# Editing an antibody against ribosomal protein bS16c

The target is the eukaryotic small ribosomal subunit protein bS16c: MIKLRLKKYGRKGQPCYRIVAMDSRTKRDGRSLEELGFYNPMTDETHLKIKPIITWLKQGAQPSETVTNIFTKAKIFDQL

The starting antibody Fv, with heavy (HC) and light (LC) chains each numbered sequentially: VH: EVQLVQSGAEVKKPGSSVKVSCKASGGGLYVYIISWVRQAPGQGLEWMGGILIHSGTANYAQKFQGRVTITADESTSTAYMELSSLRSEDTAVYYCARANVITHSLKIWGQGTLVTVSS VL: NFMLTQPHSVSESPGKTVTISCTRSSGSIRSNGVYWYQQRPGSAPTTVIYRNKYRASGVPDRFSGSIDSSSNSASLTISGLKTEDEADYYCQSYDDSVNAVVFGGGTKLTVL

This is the structural model for those sequences.
């Protein structure tokens, strides 16, 4: 099962996030299958790669609650 | 690195229509919104509407519903705003701006397009 | 549908501090972020404050933003005023109920 989730980067108190596709069977630190975007709440930057995101969703990838909220605000699901 | 370049100034007669273009350079990989904001001489900023460029889904301010049409051509990364039934009070500078798809902040602005409506 | 109300104009002397208010008419000022833009004559607006309080890149630290839930308002504060700060200032938020950007009416800052 492929999941779409945030992967935290950056230092304590200065979080940056990448939105990634990951295989749920990956137990370790989990090499991501594809980077789908970048989210920085402190600088108000949101970068979402439309084509790969739509492709993964059509293939049944499961977004996390946080990624679902981001995609809802960005109208991603309207393009399925 | 993203720039928005708008079409040139226009002089129009009352009752006609105007169509302003806004070409985005860069950013074709990402989901973004192009918003249209006008400013009459000596007046404030007025949001007219916006379009999610990759889907063509547009939203309009209630004031402009029925008079404004916002479209996009994803292949050329160009958005268009058409305002019909022009009146003298439509004389303004029309800006396009790239909005954050989550927060709707307007981080990158075009240079503006002066539309003058006079008989 | 909510409105954002700003004073029409404010003025103050160089070196002093000015505060520009932005009051939301209905619903909470906290429900979406507030953004502040500076516009000089003949130019497009530029962002000075992101999301209530974060300065945009290159904006001097004498610019600050805040929100106050009890008055349902946001504020832009400019300390150590300089003549170059003379501009129009707009607050902006977003109305989820109608999917619309909302601007305040704008405030002309004069530095005497």
């Amino acid at each position: 099962m492929i999941k779409l989730r945030l992967k935290k980067y950056g230092r304590k108190g200065q979080p940056c996030y990448r939105i990634v596709a990951m295989d749920s069977r990956t137990k370790r630190d989990g090499r991501s299958l594809e980077e789908l975007g970048f989210y920085n709440p402190m600088t108000d930057e949101t970068h979402l790669k439309i084509k790969p995101i739509i492709t993964w969703l059509k293939q049944g990838a499961q977004p996390s609650e946080t990624v679902t909220n981001i995609f809802t605000k960005a109208k991603i699901f309207d393009q399925l | 690195e993203v720039q928005l370049v708008q079409s040139g100034a226009e002089v129009k007669k009352p009752g006609s229509s105007v169509k302003v273009s806004c070409k985005a350079s860069g950013g074709g990989l990402y989901v973004y919104i192009i918003s249209w904001v006008r400013q009459a001489p000596g007046q404030g900023l007025e949001w007219m509407g916006g379009i999610l460029i990759h889907s063509g889904t547009a939203n309009y301010a209630q004031k402009f519903q029925g008079r404004v049409t916002i479209t996009a051509d994803e292949s050329t990364s160009t958005a268009y705003m058409e305002l019909s039934s022009l009146r003298s009070e439509d004389t303004a500078v029309y800006y396009c701006a790239r909005a954050n798809v989550i927060t709707h902040s307007l981080k990158i602005w075009g240079q503006g397009t002066l539309v003058t409506v006079s008989s | 549908n909510f409105m954002l109300t700003q004073p029409h104009s404010v003025s103050e002397s160089p070196g002093k501090t000015v505060t520009i208010s932005c009051t939301r008419s209905s619903g909470s000022i906290r429900s979406n972020g507030v953004y502040w833009y500076q516009q000089r004559p003949g130019s497009a607006p530029t962002t000075v404050i992101y999301r209530n309080k974060y300065r945009a890149s290159g904006v001097p630290d004498r610019f600050s933003g805040s929100i106050d839930s009890s008055s349902n308002s946001a504020s832009l504060t400019i300390s150590g005023l300089k003549t170059e700060d003379e501009a129009d200032y707009y607050c902006q938020s977003y109305d989820d109920s109608v999917n619309a950007v909302v601007f305040g009416g704008g405030t002309k800052l004069t530095v005497l």

All structures and outcomes here come from comparing computed models, and none is measured.

## 1. LC position 99

The first mutant changes LC asparagine 99, which grazes target Lys75, to tyrosine. The calculation disfavors it relative to the start, which remains the incumbent. No reliable pose emerges, so contacts cannot explain the result.

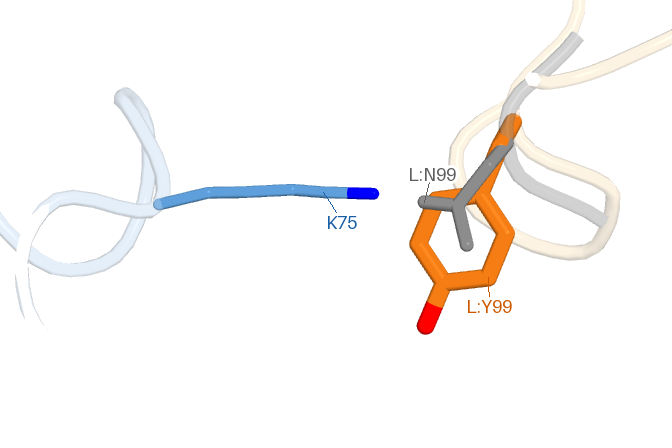
LC asparagine 99 to tyrosine near target Lys75, with the old side chain gray, the new one orange and the target blue. Each close-up shows one of several predicted models, with close polar atoms joined by dashes; the text goes by what most predictions agree on, which may be fewer bonds.

## 2. HC positions 54 and 105

HC histidine 54 goes to isoleucine and HC serine 105 to lysine. The histidine brushes target Ile50 and Gln79, while the serine hydrogen-bonds to target Asp44.

This mutant is strongly disfavored and cannot be placed with confidence. Lysine may be too long to replace a compact hydroxyl, despite complementing aspartate's charge, but either edit could be responsible.

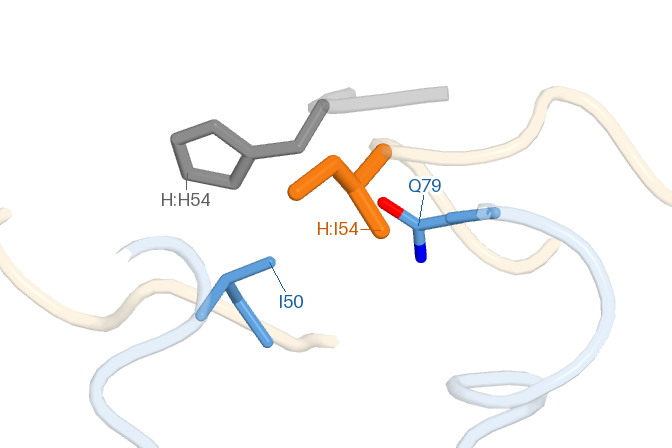
HC histidine 54 to isoleucine, with target Ile50 and Gln79.

## 3. HC position 102

HC isoleucine 102, which rests against target Thr46, Ile70 and Lys73, changes to leucine. The calculation favors this mutant, making it the incumbent.

Leucine keeps the same partners, and nearby HC Asn100 now leans on target Asp44. Moving the branch point away from the backbone probably improves the fit between the target's strand and helix.

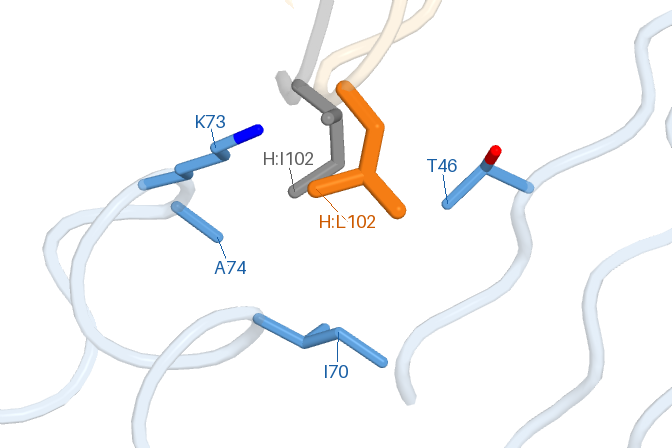
HC isoleucine 102 to leucine, among target Thr46, Ile70, Lys73 and Ala74.

## 4. HC position 102, LC positions 35 and 50

HC leucine 102 changes to tyrosine at that same site, LC tyrosine 35 to histidine and LC tyrosine 50 to asparagine. LC Tyr35 skims target Asp44, and LC Tyr50 lies against target Thr43 and Asp44.

The trio is disfavored. HC Tyr102 adds contact with target Tyr39 and a hydrogen bond to target Asn69, but LC Asn50 gives up Thr43 and HC Asn100 loses contacts with Asp44. Those losses may outweigh the gains.

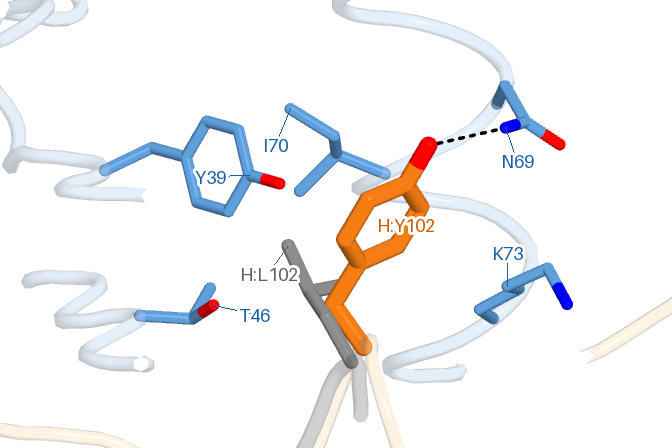
HC leucine 102 to tyrosine, with target Tyr39, Thr46, Asn69, Ile70 and Lys73.

## 5. HC positions 55 and 102, LC position 50

HC serine 55, just reaching target Gln79, goes to leucine. HC leucine 102 and LC tyrosine 50, with the partners described above, both go to aspartate.

The calculation heavily disfavors the result and finds no dependable pose. Plausibly, carboxylates suit neither hydrophobic target Ile70 nor acidic target Asp44, though no edit is isolated.

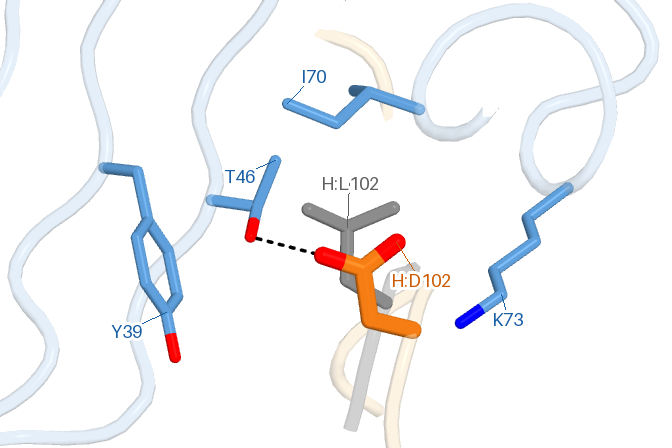
HC leucine 102 to aspartate, with target Tyr39, Thr46, Ile70 and Lys73.

## 6. HC positions 29 and 55

The edits are HC leucine 29 to glutamate and HC serine 55 to asparagine. The leucine shares a backbone hydrogen bond with target Ile50, and the serine grazes target Gln79.

Favored by the calculation, the pair joins the incumbent. The backbone bond persists, and HC Asn55 lightly touches target Lys75, Asp78 and Gln79. Glutamate may benefit from the positive charge of target Lys49, although no salt bridge appears.

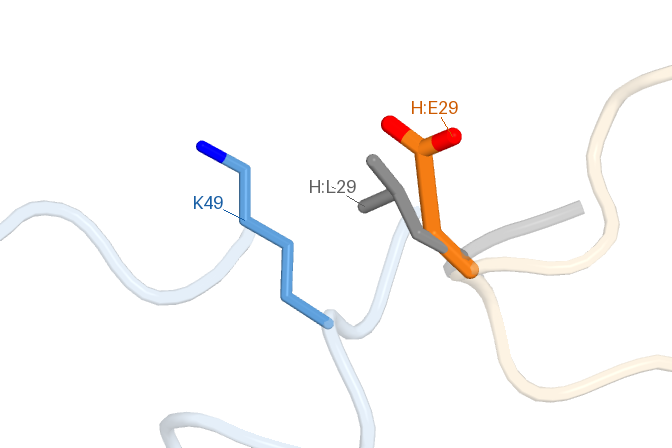
HC leucine 29 to glutamate, beside target Lys49.

## 7. LC position 98

LC valine 98, which has no lasting target contact, changes to leucine. The calculation is essentially indifferent, and the incumbent stays. Leucine finds no steady partner either, which likely explains the tie.

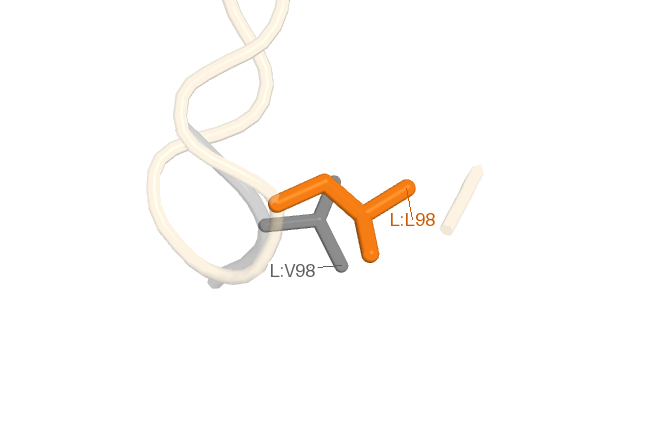
LC valine 98 to leucine, with no target residue close enough to draw.

## 8. HC positions 29 and 103, LC position 54

This mutant takes HC glutamate 29 to isoleucine, HC threonine 103 to tryptophan and LC tyrosine 54 to asparagine. On the target, the old residues respectively bond to the Ile50 backbone, hydrogen-bond to Asp44 and rest on Met42.

It is disfavored by a wide margin. Isoleucine trades the backbone bond for contact with target Lys49, and asparagine leaves Met42. Tryptophan still bonds to Asp44, but HC Asn100 loses hydrogen bonds to target Asp44 and Thr46. The cost may be spread across all three sites.

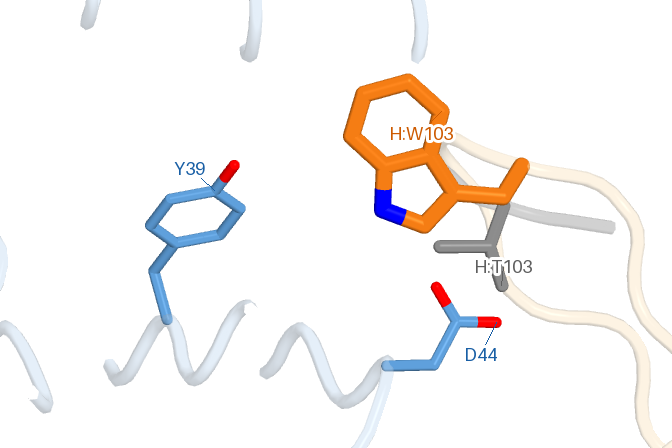
HC threonine 103 to tryptophan, with target Tyr39 and Asp44.

## 9. HC position 30, LC position 55

HC tyrosine 30, lying along target His47, Leu48 and Lys49, goes to serine. LC arginine 55, without a steady target partner, goes to glutamate.

The calculation disfavors the pair. Serine retains only His47, glutamate brushes target Met42, and HC Glu29 and Val31 lose their backbone bonds to the target. The ring may normally brace this loop against the target's strand.

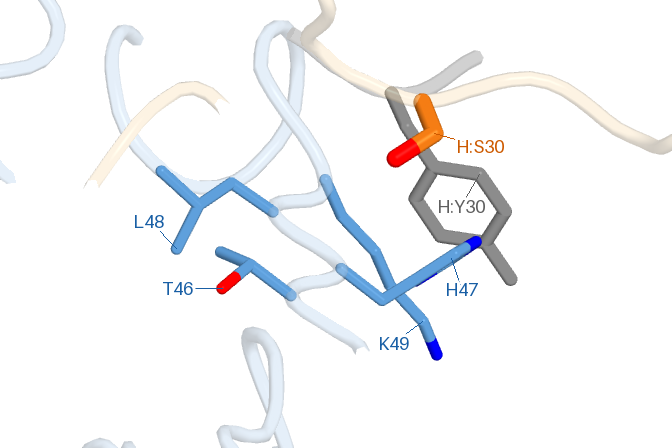
HC tyrosine 30 to serine, along target Thr46 through Lys49.

## 10. HC position 29

HC glutamate 29, backbone-bonded to target Ile50, changes to valine. This single edit is disfavored. The bond survives, suggesting that the side chain itself matters, perhaps through its charge or its tolerance of water.

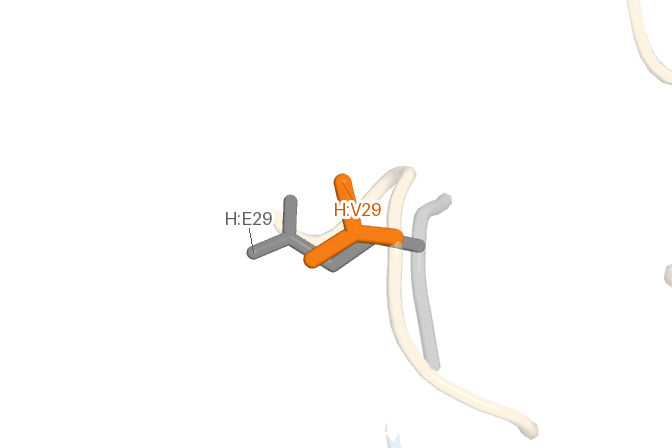
HC glutamate 29 to valine, with no target residue in drawing range.

## 11. HC position 100, LC position 50

HC asparagine 100, hydrogen-bonded to target Asp44 and Thr46, goes to threonine. LC tyrosine 50, against target Thr43 and Asp44, goes to phenylalanine.

The incumbent is favored over this mutant. Phenylalanine keeps both partners and adds target Met42, whereas threonine hardly reaches Asp44. The missing hydrogen bonds seem the likelier cause.

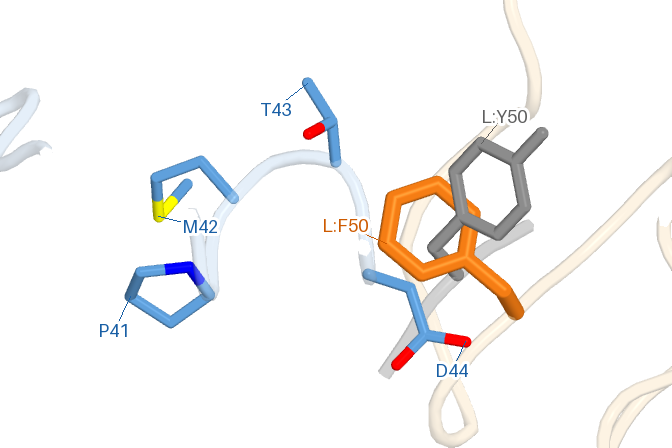
LC tyrosine 50 to phenylalanine, with target Pro41 through Asp44.

## 12. HC position 29, LC position 35

HC glutamate 29 changes to methionine and LC tyrosine 35 to asparagine. The glutamate bonds to the backbone of target Ile50, and the tyrosine skims target Asp44.

Together they are disfavored. Methionine meets target Lys49 but loses the backbone bond, and asparagine has no stable contact. Removing the negative charge may contribute.

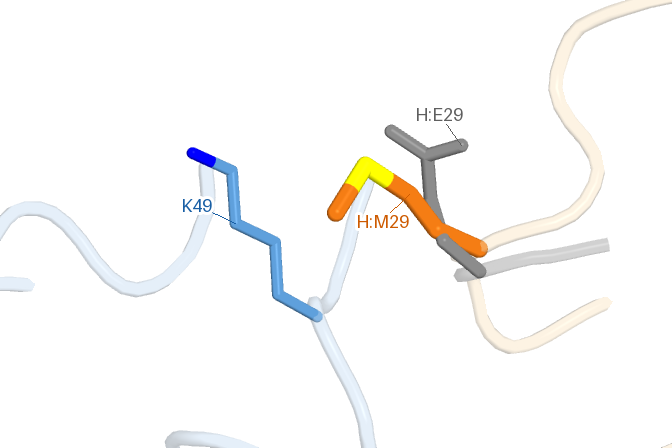
HC glutamate 29 to methionine, beside target Lys49.

## 13. HC position 29, LC position 51

HC glutamate 29 to methionine now accompanies LC arginine 51 to phenylalanine. The glutamate has its Ile50 bond, and the arginine grazes target Tyr39 and Pro41.

The calculation disfavors this combination. Phenylalanine brushes only Pro41, and methionine keeps the backbone bond this time, so losing that bond cannot explain both methionine mutants.

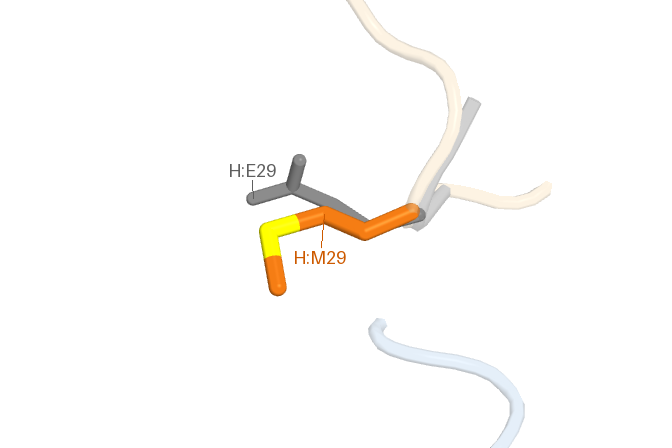
HC glutamate 29 to methionine, with no target residue near enough to show.

## 14. HC positions 31, 52 and 107

HC valine 31 and HC leucine 52 both go to tyrosine, and HC lysine 107 to aspartate. The valine touches target Leu48 and Ile50 and pairs backbones with Leu48. The leucine rests on target Lys75, and the lysine hydrogen-bonds to the backbone of target Thr43.

This mutant is favored and becomes the incumbent. HC Tyr31 keeps valine's contacts, extends to target Ala74 and Ile76, and hydrogen-bonds to the Ala74 backbone. HC Tyr52 stays on Lys75, while HC Asp107 has no steady partner. HC Glu29 swaps its backbone bond for contact with target Lys49, and HC Asn100 shifts its bonding from target Asp44 to the Thr46 backbone. A ring spanning strand and helix could explain the gain, but the edits are not tested separately.

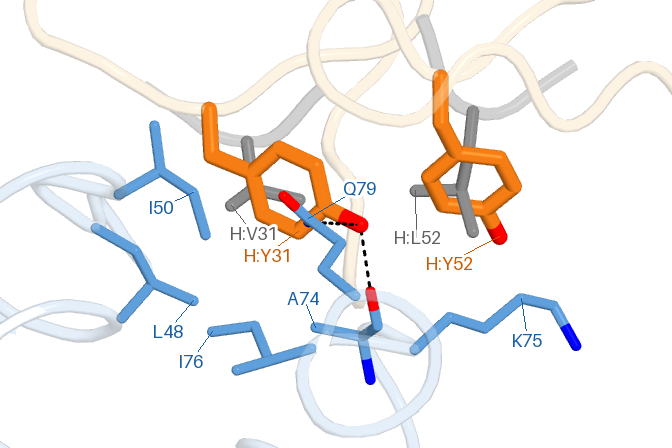
HC valine 31 and leucine 52 to tyrosine, with target Leu48, Ile50, Ala74, Lys75 and Ile76.

## 15. HC positions 31, 54 and 101

HC tyrosine 31, spanning that strand and helix, returns to valine. HC histidine 54, on target Ile50, goes to asparagine, and HC valine 101, on target Ala74, to isoleucine.

The calculation strongly disfavors the set. Asparagine hydrogen-bonds to target Gln79 and isoleucine adds target Thr46 and Leu48, but HC Val31 holds no steady contact. This fits an important role for the tyrosine without proving it.

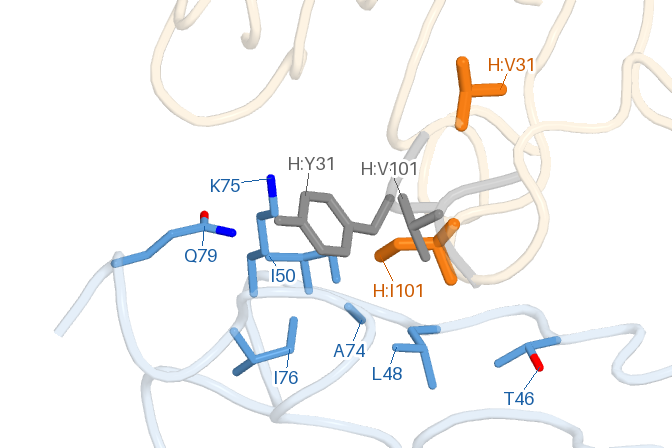
HC valine 101 to isoleucine and tyrosine 31 to valine, with target Thr46, Leu48, Ile50, Ala74 and Ile76.

## The final design and what the target wants

Mutant 14 is the overall best: VH: EVQLVQSGAEVKKPGSSVKVSCKASGGGEYYYIISWVRQAPGQGLEWMGGIYIHNGTANYAQKFQGRVTITADESTSTAYMELSSLRSEDTAVYYCARANVLTHSLDIWGQGTLVTVSS VL: NFMLTQPHSVSESPGKTVTISCTRSSGSIRSNGVYWYQQRPGSAPTTVIYRNKYRASGVPDRFSGSIDSSSNSASLTISGLKTEDEADYYCQSYDDSVNAVVFGGGTKLTVL

It carries HC Glu29, Tyr31, Tyr52, Asn55, Leu102 and Asp107, with the LC unchanged. The calculation greatly favors it over the start, and its predicted interface is moderately confident.

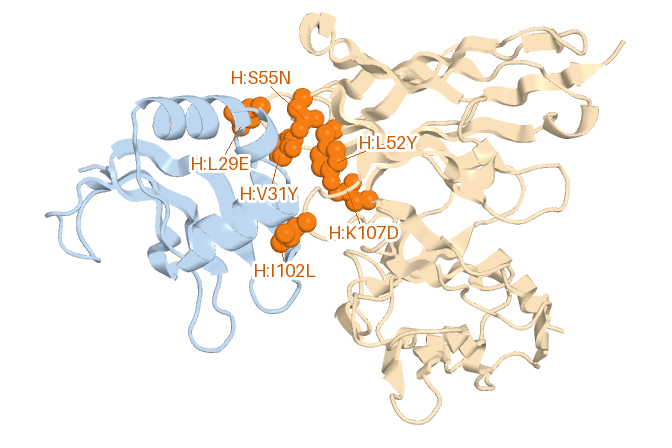
The final complex, with the target pale blue, the binder pale orange and side chains that differ from the start as orange spheres.

The predictions favor aromatic rings at HC 30 and 31, one lying along target His47 to Lys49 and the other linking target Leu48 to the helix at Ala74. They prefer leucine to isoleucine at HC 102 and glutamate to valine at HC 29, each supported by a single-edit comparison. Around target Met42 to Thr46, the favored design keeps a hydrogen-bonding HC Asn100, the rings of LC Tyr50 and Tyr54, and LC Arg51, which forms a salt bridge with target Asp44.

The predictions argue against hydrophobic replacements at HC 29 and tyrosine at LC 99. Less certainly, because the edits come in groups, they discourage small residues at HC 30 and 31, aspartate at HC 102 or LC 50, and large side chains at HC 103 or 105.